# Fitting a nanobody to the helices of a DUF5082 protein

An asparagine stands near the middle of the binding site, a polar side chain among alanine, isoleucine and valine neighbors on one helix. It belongs to the target, a DUF5082 domain-containing protein from Agrilactobacillus.

Target sequence: MNKIQQKAVRYAQMINGLVQNLEDNQSDLNGDFEKLKKAVETDTVADIPSDDYWAIQEHFQRGTDSYKDQLNKLKKTPAPARVAGTQFNLVSAYQDFVDGCQAMVDSMQDNRTISKSAFAAAEKAQDEASEKISKYIQKLTQLM

Starting nanobody: EVQLVESGGGLVQAGGSLRLSCVASGITVNDLFLAWYRQPPGNERDWVATIVPSFKSYADSVKGRFTVSRDNAKNTLYLQMNSLEPEDTATYYCWDAENYIWGQGTLVTVSS

Predicted complex (target, then binder):
């Protein structure tokens, strides 16, 4: 394999790991997210046992930290020339996604309340960024 | 030695269906970045479909008609092709982006 092919291989492996990380974390966090979202929508956050509330917050923070680690890998992996523009856009969308995830953790306040508006804004930011991430991964797979 | 071997090509009438197989050896197809490409006669190789762990993507020309999948127990990548058109006539290749390995190809001919 020449140097250009080796670069493409390393980049493809990084993208595959990024996709796996997105799937694994989404699958891992989904139950707690749906529980929390239902409680926010029905004004029953106060009914969540204290230990469960903190466990959910910690779980979301671990997931966010995992996404941050993956974002760093994405930034550090040299992209083949033909995908450089798409790589730049993916980094931006992934940063927005990580920021949305952190905002969701931050919406869970120390007095065990959750700002409805902060939670909704964080969810919207994650959803919009996730759509862009999917779009740019699709474009990467086409161009590679 | 890592190898990808395509099969399932042949002659089919327009509107018909074929399922292509890509059997891997020397690697496992689990959770790999794998793709199908095709090369129409006298033309360049075109991207058809990609599969990664939780994500599938397709060229616009094949969306709704083609489906990529994998069977980990058989170490095989599949391309299910429905509603075939003469423009789908090509040699179809599977590709492993993570090892930079191409298969030898399987010819699909769609007659009108």
């Amino acid at each position: 394999m020449n140097k250009i092919q080796q670069k493409a291989v390393r980049y493809a492996q990084m993208i595959n790991g990024l996709v796996q990380n997105l799937e694994d974390n989404q699958s891992d966090l989904n139950g707690d997210f749906e529980k929390l979202k239902k409680a926010v929508e029905t004004d029953t956050v106060a009914d969540i046992p204290s230990d469960d509330y903190w466990a959910i917050q910690e779980h979301f923070q671990r997931g966010t930290d995992s996404y941050k680690d993956q974002l760093n890998k994405l930034k550090k992996t040299p992209a083949p020339a033909r995908v450089a523009g798409t790589q730049f856009n993916l980094v931006s969308a992934y940063q927005d996604f990580v920021d949305g995830c952190q905002a969701m953790v931050d919406s869970m306040q120390d007095n065990r309340t959750i700002s409805k508006s902060a939670f909704a804004a964080a969810e919207k930011a994650q959803d919009e960024a996730s759509e862009k991430i999917s779009k740019y991964i699709q474009k990467l797979t086409q161009l590679m | 030695e890592v190898q990808l071997v395509e099969s399932g090509g042949g002659l089919v009438q327009a509107g018909g269906s074929l399922r292509l197989s890509c059997v891997a050896s020397g690697i496992t197809v689990n959770d790999l970045f794998l793709a199908w490409y095709r090369q129409p006669p006298g033309n360049e190789r075109d991207w058809v479909a990609t599969i990664v762990p939780s994500f599938k993507s397709y060229a616009d020309s094949v969306k709704g008609r083609f489906t990529v999948s994998r069977d980990n127990a058989k170490n095989t990548l599949y391309l299910q092709m429905n509603s075939l058109e003469p423009e789908d006539t090509a040699t179809y290749y599977c590709w492993d982006a993570e090892n930079y390995i191409w298969g030898q190809g399987t010819l699909v001919t769609v007659s009108s």

All structures here are predicted, and each effect on binding is judged from the computed interface rather than measured. Residues are numbered sequentially along each chain, not by an antibody scheme.

The asparagine is Asn16, and the site extends from its helix to the target's C-terminal stretch, Ser134 to Met144. At the start, the nanobody's CDR1 loop lies over Asn16, CDR2 reaches from Val19 and Glu23 across to Thr141, and CDR3 runs toward Gln5. Each round makes one or more replacements in the best design so far, called the reference.

## CDR1 and the center of the site

Round 1 changes binder Leu32 to Gly, and the variant comes out ahead in the prediction. Leucine only grazes target Asn16, as does glycine, while binder Pro53 gains a contact with target Val19. The direct contacts do not explain the gain, though glycine may let the loop settle more easily. Gly32 is carried forward.

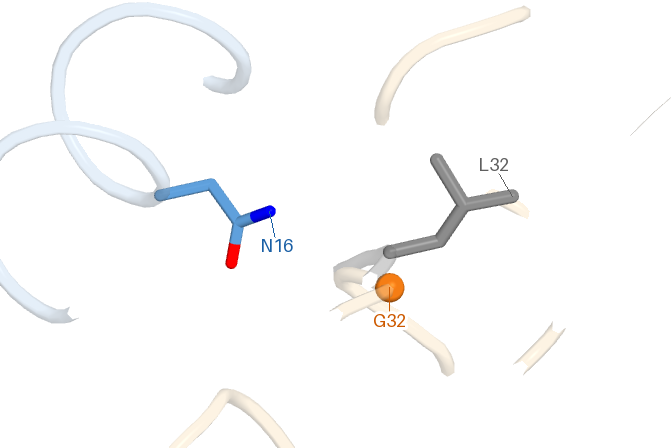
Binder Leu32 to Gly beside target Asn16, with the old side chain in gray, the new one in orange and the target in blue. These views use one predicted model apiece and draw its polar contacts as dashes; the description keeps to bonds found in a majority of the models.

Round 2 pairs Phe33 to Leu in CDR1 with Tyr100 to Val in CDR3, and the prediction puts it far behind. The Phe33 ring bridges target Ala12, Ile15, Asn16 and Thr141, whereas leucine rests only against Thr141 and makes a backbone hydrogen bond to Asn16. Val100 meets target Val9 instead of Gln5, and the whole pose shifts. Either replacement could be responsible, and neither is kept.

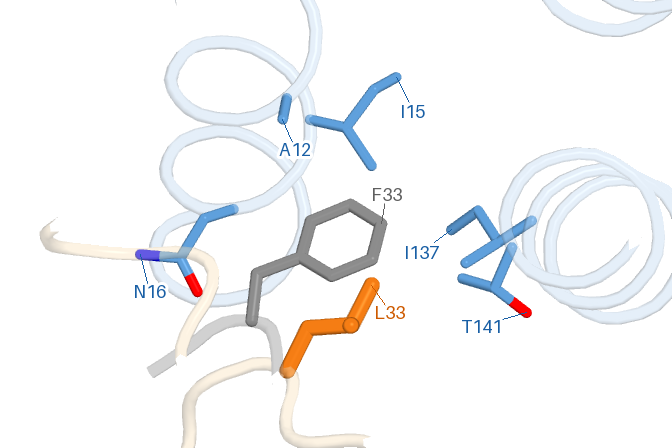
Binder Phe33 to Leu among target Ala12, Ile15, Asn16, Ile137 and Thr141.

In round 3, Phe33 to Asp alone comes out far behind. No reliable pose is predicted, so there are no new contacts to read. A likely cause is that a short, charged side chain cannot cover target Ala12 and Ile15 as the ring does, and is costly to remove from water. Phe33 stays.

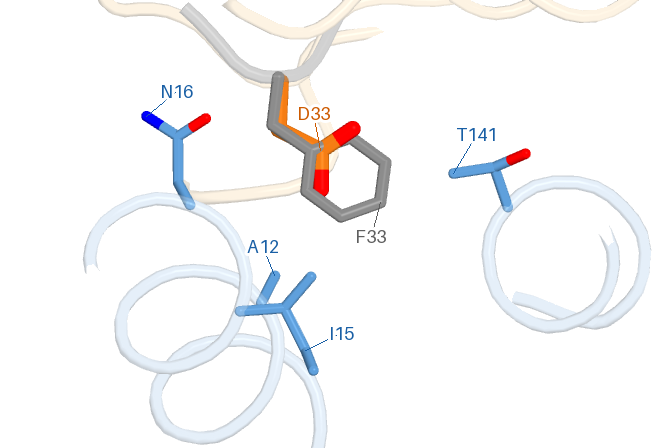
Binder Phe33 to Asp, laid onto the reference pose, with target Ala12, Ile15, Asn16 and Thr141.

## The side toward Val19 and Glu23

Round 4 takes Phe55 to Gln in CDR2 and lands far behind the reference. Phenylalanine spans target Val19, Ser134 and Ile137, while the glutamine variant cannot be placed with confidence. This largely nonpolar patch probably suits a flat ring better than a flexible amide. The reference is unchanged.

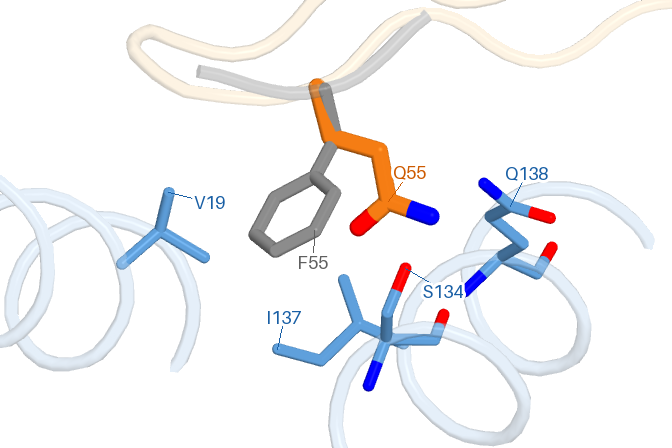
Binder Phe55 to Gln, overlaid on the reference pose, with target Val19, Ser134, Ile137 and Gln138.

With Asp31 to Gln in CDR1, round 5 comes out ahead. Both residues hydrogen-bond to target Asn16 through the backbone, an interaction that needs no particular side chain. Elsewhere, binder Ser54 gains a backbone hydrogen bond to target Glu23. Removing a negative charge in the neighborhood of that glutamate may ease the approach. Gln31 joins the reference.

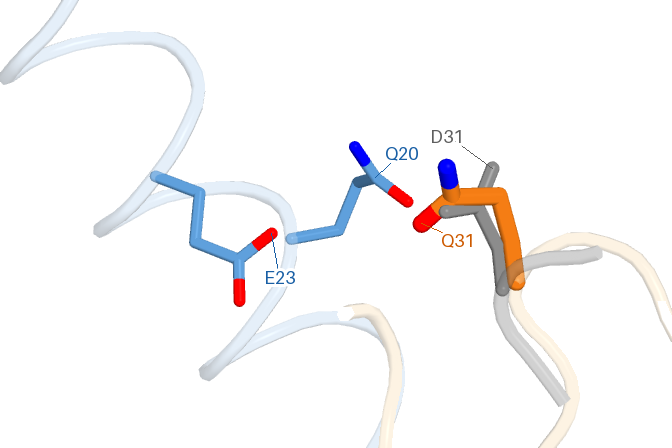
Binder Asp31 to Gln, shown with target Gln20 and Glu23.

## The seam between the helices

Round 6 changes Ala97 to Leu in CDR3, which falls far behind in the prediction. Alanine just brushes target Val9 and Ala12, whereas leucine reaches Met144. Binder Thr50 and Val52 gain contacts with target Thr141, but Ser54 loses its backbone bond to Glu23. The added bulk may tilt the nanobody, so that new contacts come at the expense of overall fit. Ala97 remains.

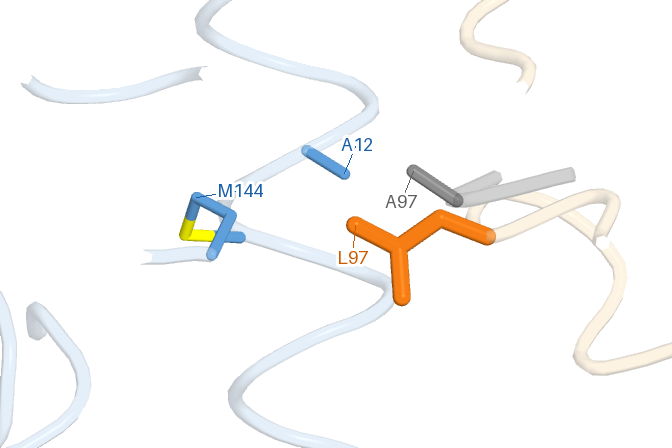
Binder Ala97 to Leu, shown with target Ala12 and Met144.

Phe33 to Ile and Thr50 to Ile, made together in round 7, come out far behind. In the reference, Phe33 reaches from target Ala12 across to Met144, and Thr50 of CDR2 shares its contact with Thr141. The variant has no dependable pose. Branched isoleucines may fit this shared space poorly, but their effects cannot be separated, and both are dropped.

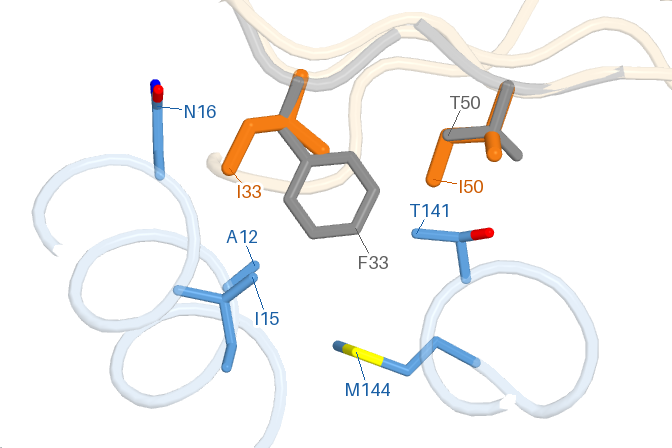
Binder Phe33 to Ile and Thr50 to Ile, laid onto the reference pose, with target Ala12, Ile15, Asn16, Thr141 and Met144.

Round 8 combines Val52 to Tyr and Ser54 to Asp in CDR2, and finishes far behind. Valine sits against target Val19 and serine hydrogen-bonds to Glu23, but the variant finds no convincing placement. Tyrosine may crowd the seam, and aspartate would bring a like charge up to Glu23. Either could account for the result, and the reference stands.

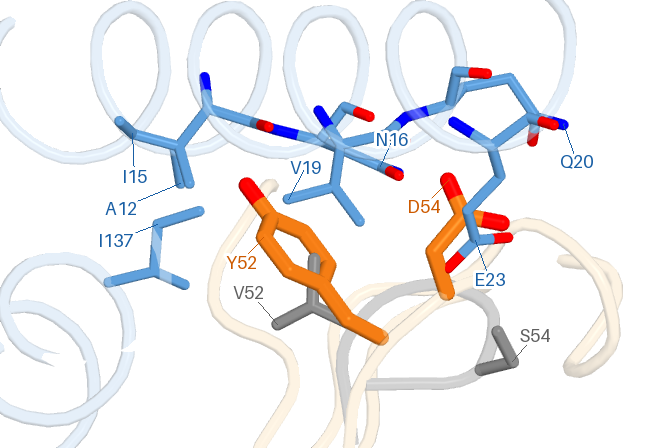
Binder Val52 to Tyr and Ser54 to Asp, overlaid on the reference pose, with target residues including Asn16, Val19 and Glu23.

In round 9, Val52 to Phe by itself comes out far behind. The ring extends beyond target Val19 to Ile15, Asn16 and Ile137. However, binder Phe33 and the framework residue Tyr37 both lose hold of target Met144, with Tyr37 bonding to the backbone of Thr141 instead. A large side chain here seems to disturb its neighbors, which would also fit the tyrosine result. The replacement is discarded.

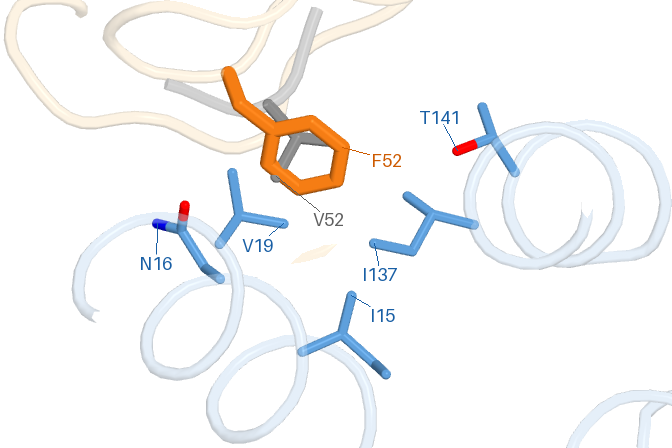
Binder Val52 to Phe among target Ile15, Asn16, Val19, Ile137 and Thr141.

## The two ends of the site

Round 10 changes Tyr100 to Arg, and the prediction leaves it far behind. Tyrosine lies against target Met1 and Gln5, while the arginine variant has no trustworthy pose. Loss of the ring's flat surface may matter, as may a positive charge near the target's amino terminus and Lys7. Tyr100 is retained.

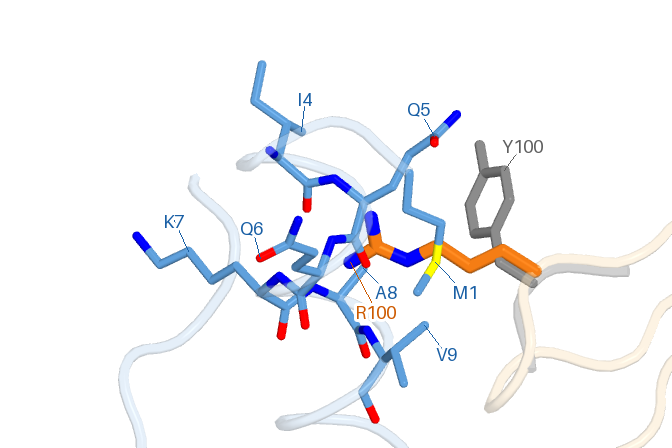
Binder Tyr100 to Arg, laid onto the reference pose, with target Met1 and Ile4 through Val9.

Pro53 to Val, in CDR2, puts round 11 ahead of the reference. Proline touches target Asn16, Val19 and Gln20, and valine trades Asn16 for Glu23, farther along the helix. Target Asn16 also loses its packing with binder Phe33 and its hydrogen bond with binder Glu98. A better fit of valine, or a backbone freed from proline's ring, may outweigh these losses. Val53 is carried forward.

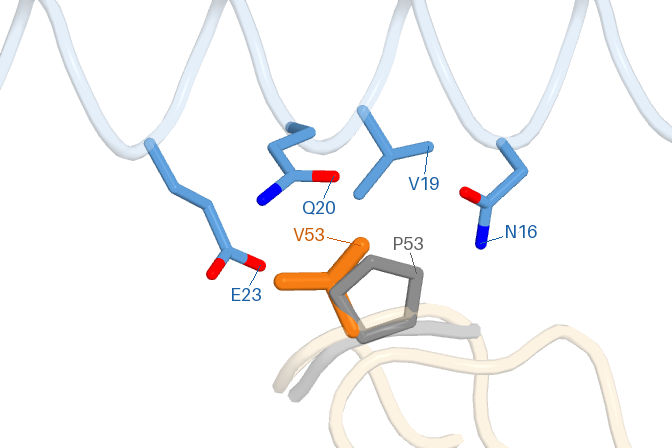
Binder Pro53 to Val beside target Asn16, Val19, Gln20 and Glu23.

## Around Ala12 and Asn16

Round 12 takes Phe33 to Glu and comes out far behind. The ring covers target Ala12, Ile15 and Thr141 in this reference, and with glutamate the pose becomes uncertain. Being longer than aspartate does not rescue it, which suggests that a carboxylate is ill suited to this surface. Phe33 stays.

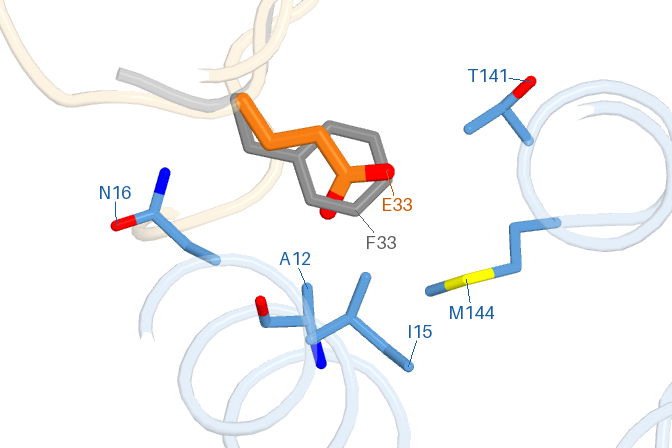
Binder Phe33 to Glu, overlaid on the reference pose, with target Ala12, Ile15, Asn16, Thr141 and Met144.

Round 13 joins Val52 to Ile in CDR2 with Glu98 to Asn in CDR3, and the pair comes out ahead. Isoleucine, one carbon larger, keeps valine's contacts with target Asn16 and Val19. Asn98 preserves the packing and backbone bond at target Gln13, but exchanges glutamate's packing against Ala12 and Asn16 for a hydrogen bond to Asn16. Binder Phe33 regains its contact with Asn16 and adds a backbone bond to it. A short amide, able to donate and accept hydrogen bonds, plausibly suits the target's asparagine, though neither replacement can be credited alone. Both enter the reference.

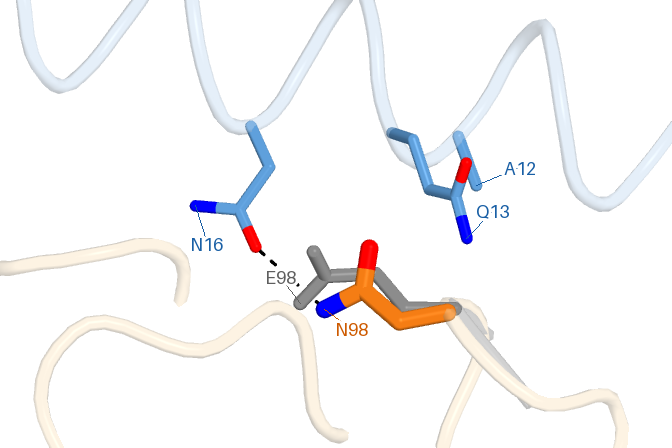
Binder Glu98 to Asn beside target Ala12, Gln13 and Asn16.

Phe33 to Gly, in round 14, ends far behind in the prediction. It removes the side chain that touches target Ala12, Ile15, Asn16, Thr141 and Met144, and no credible pose remains. Since glycine adds no charge, lost packing or a looser loop is the likely cause. The reference holds.

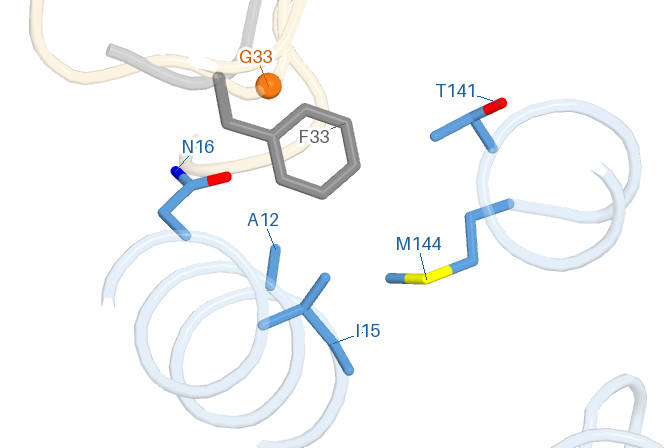
Binder Phe33 to Gly, shown with target Ala12, Ile15, Asn16, Thr141 and Met144.

Round 15 changes Phe33 to Trp and comes out about level with the reference. Tryptophan still covers target Ala12, Ile15, Thr141 and Met144 and keeps the backbone bond to Asn16. It reaches Leu140 but no longer rests against Asn16, and binder Gln31 loses a hydrogen bond to target Gln20. The seam apparently accepts a larger aromatic ring without clear benefit, so Phe33 is kept.

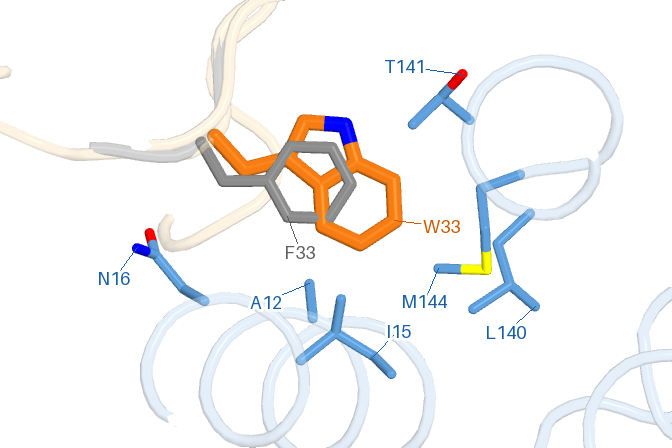
Binder Phe33 to Trp among target Ala12, Ile15, Asn16, Leu140, Thr141 and Met144.

## The interface as a whole

The best design is the reference set in round 13, which is far ahead of the start in the prediction and has a confidently modelled interface. It carries Asp31 to Gln, Leu32 to Gly, Val52 to Ile, Pro53 to Val and Glu98 to Asn.

Final nanobody: EVQLVESGGGLVQAGGSLRLSCVASGITVNQGFLAWYRQPPGNERDWVATIIVSFKSYADSVKGRFTVSRDNAKNTLYLQMNSLEPEDTATYYCWDANNYIWGQGTLVTVSS

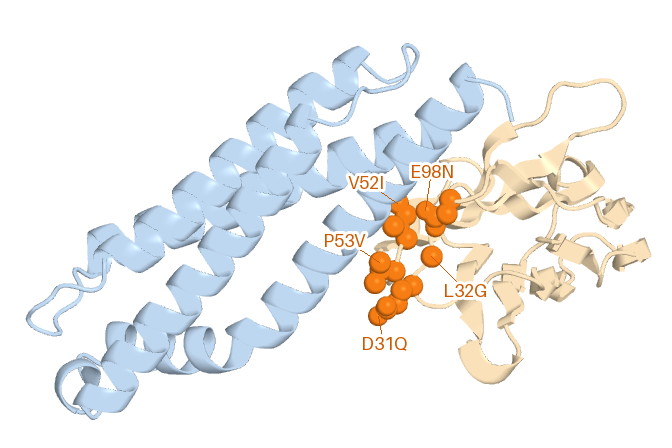
The final complex, with the target in pale blue, the binder in pale orange and the side chains that differ from the start as orange spheres.

The predictions favor a binder with aromatic side chains spread along the site. Position 33 needs phenylalanine or tryptophan to bridge target Ala12 and Ile15 to Thr141 and Met144. Binder Phe55 covers the area around target Ile137, and binder Tyr100 lies against target Gln5.

Between these rings, the favored binder residues are modest in size: glycine at 32, alanine at 97 and branched aliphatic side chains at 52 and 53, over target Val19. Neutral polar residues supply hydrogen bonds, with binder Gln31 engaging target Asn16 and Gln20, Ser54 engaging Glu23, and Asn98 engaging Gln13 and Asn16.

The predictions argue against trading the rings for charged, polar or very small side chains, and against adding much bulk at 52 or 97, even when that bulk touches more of the target.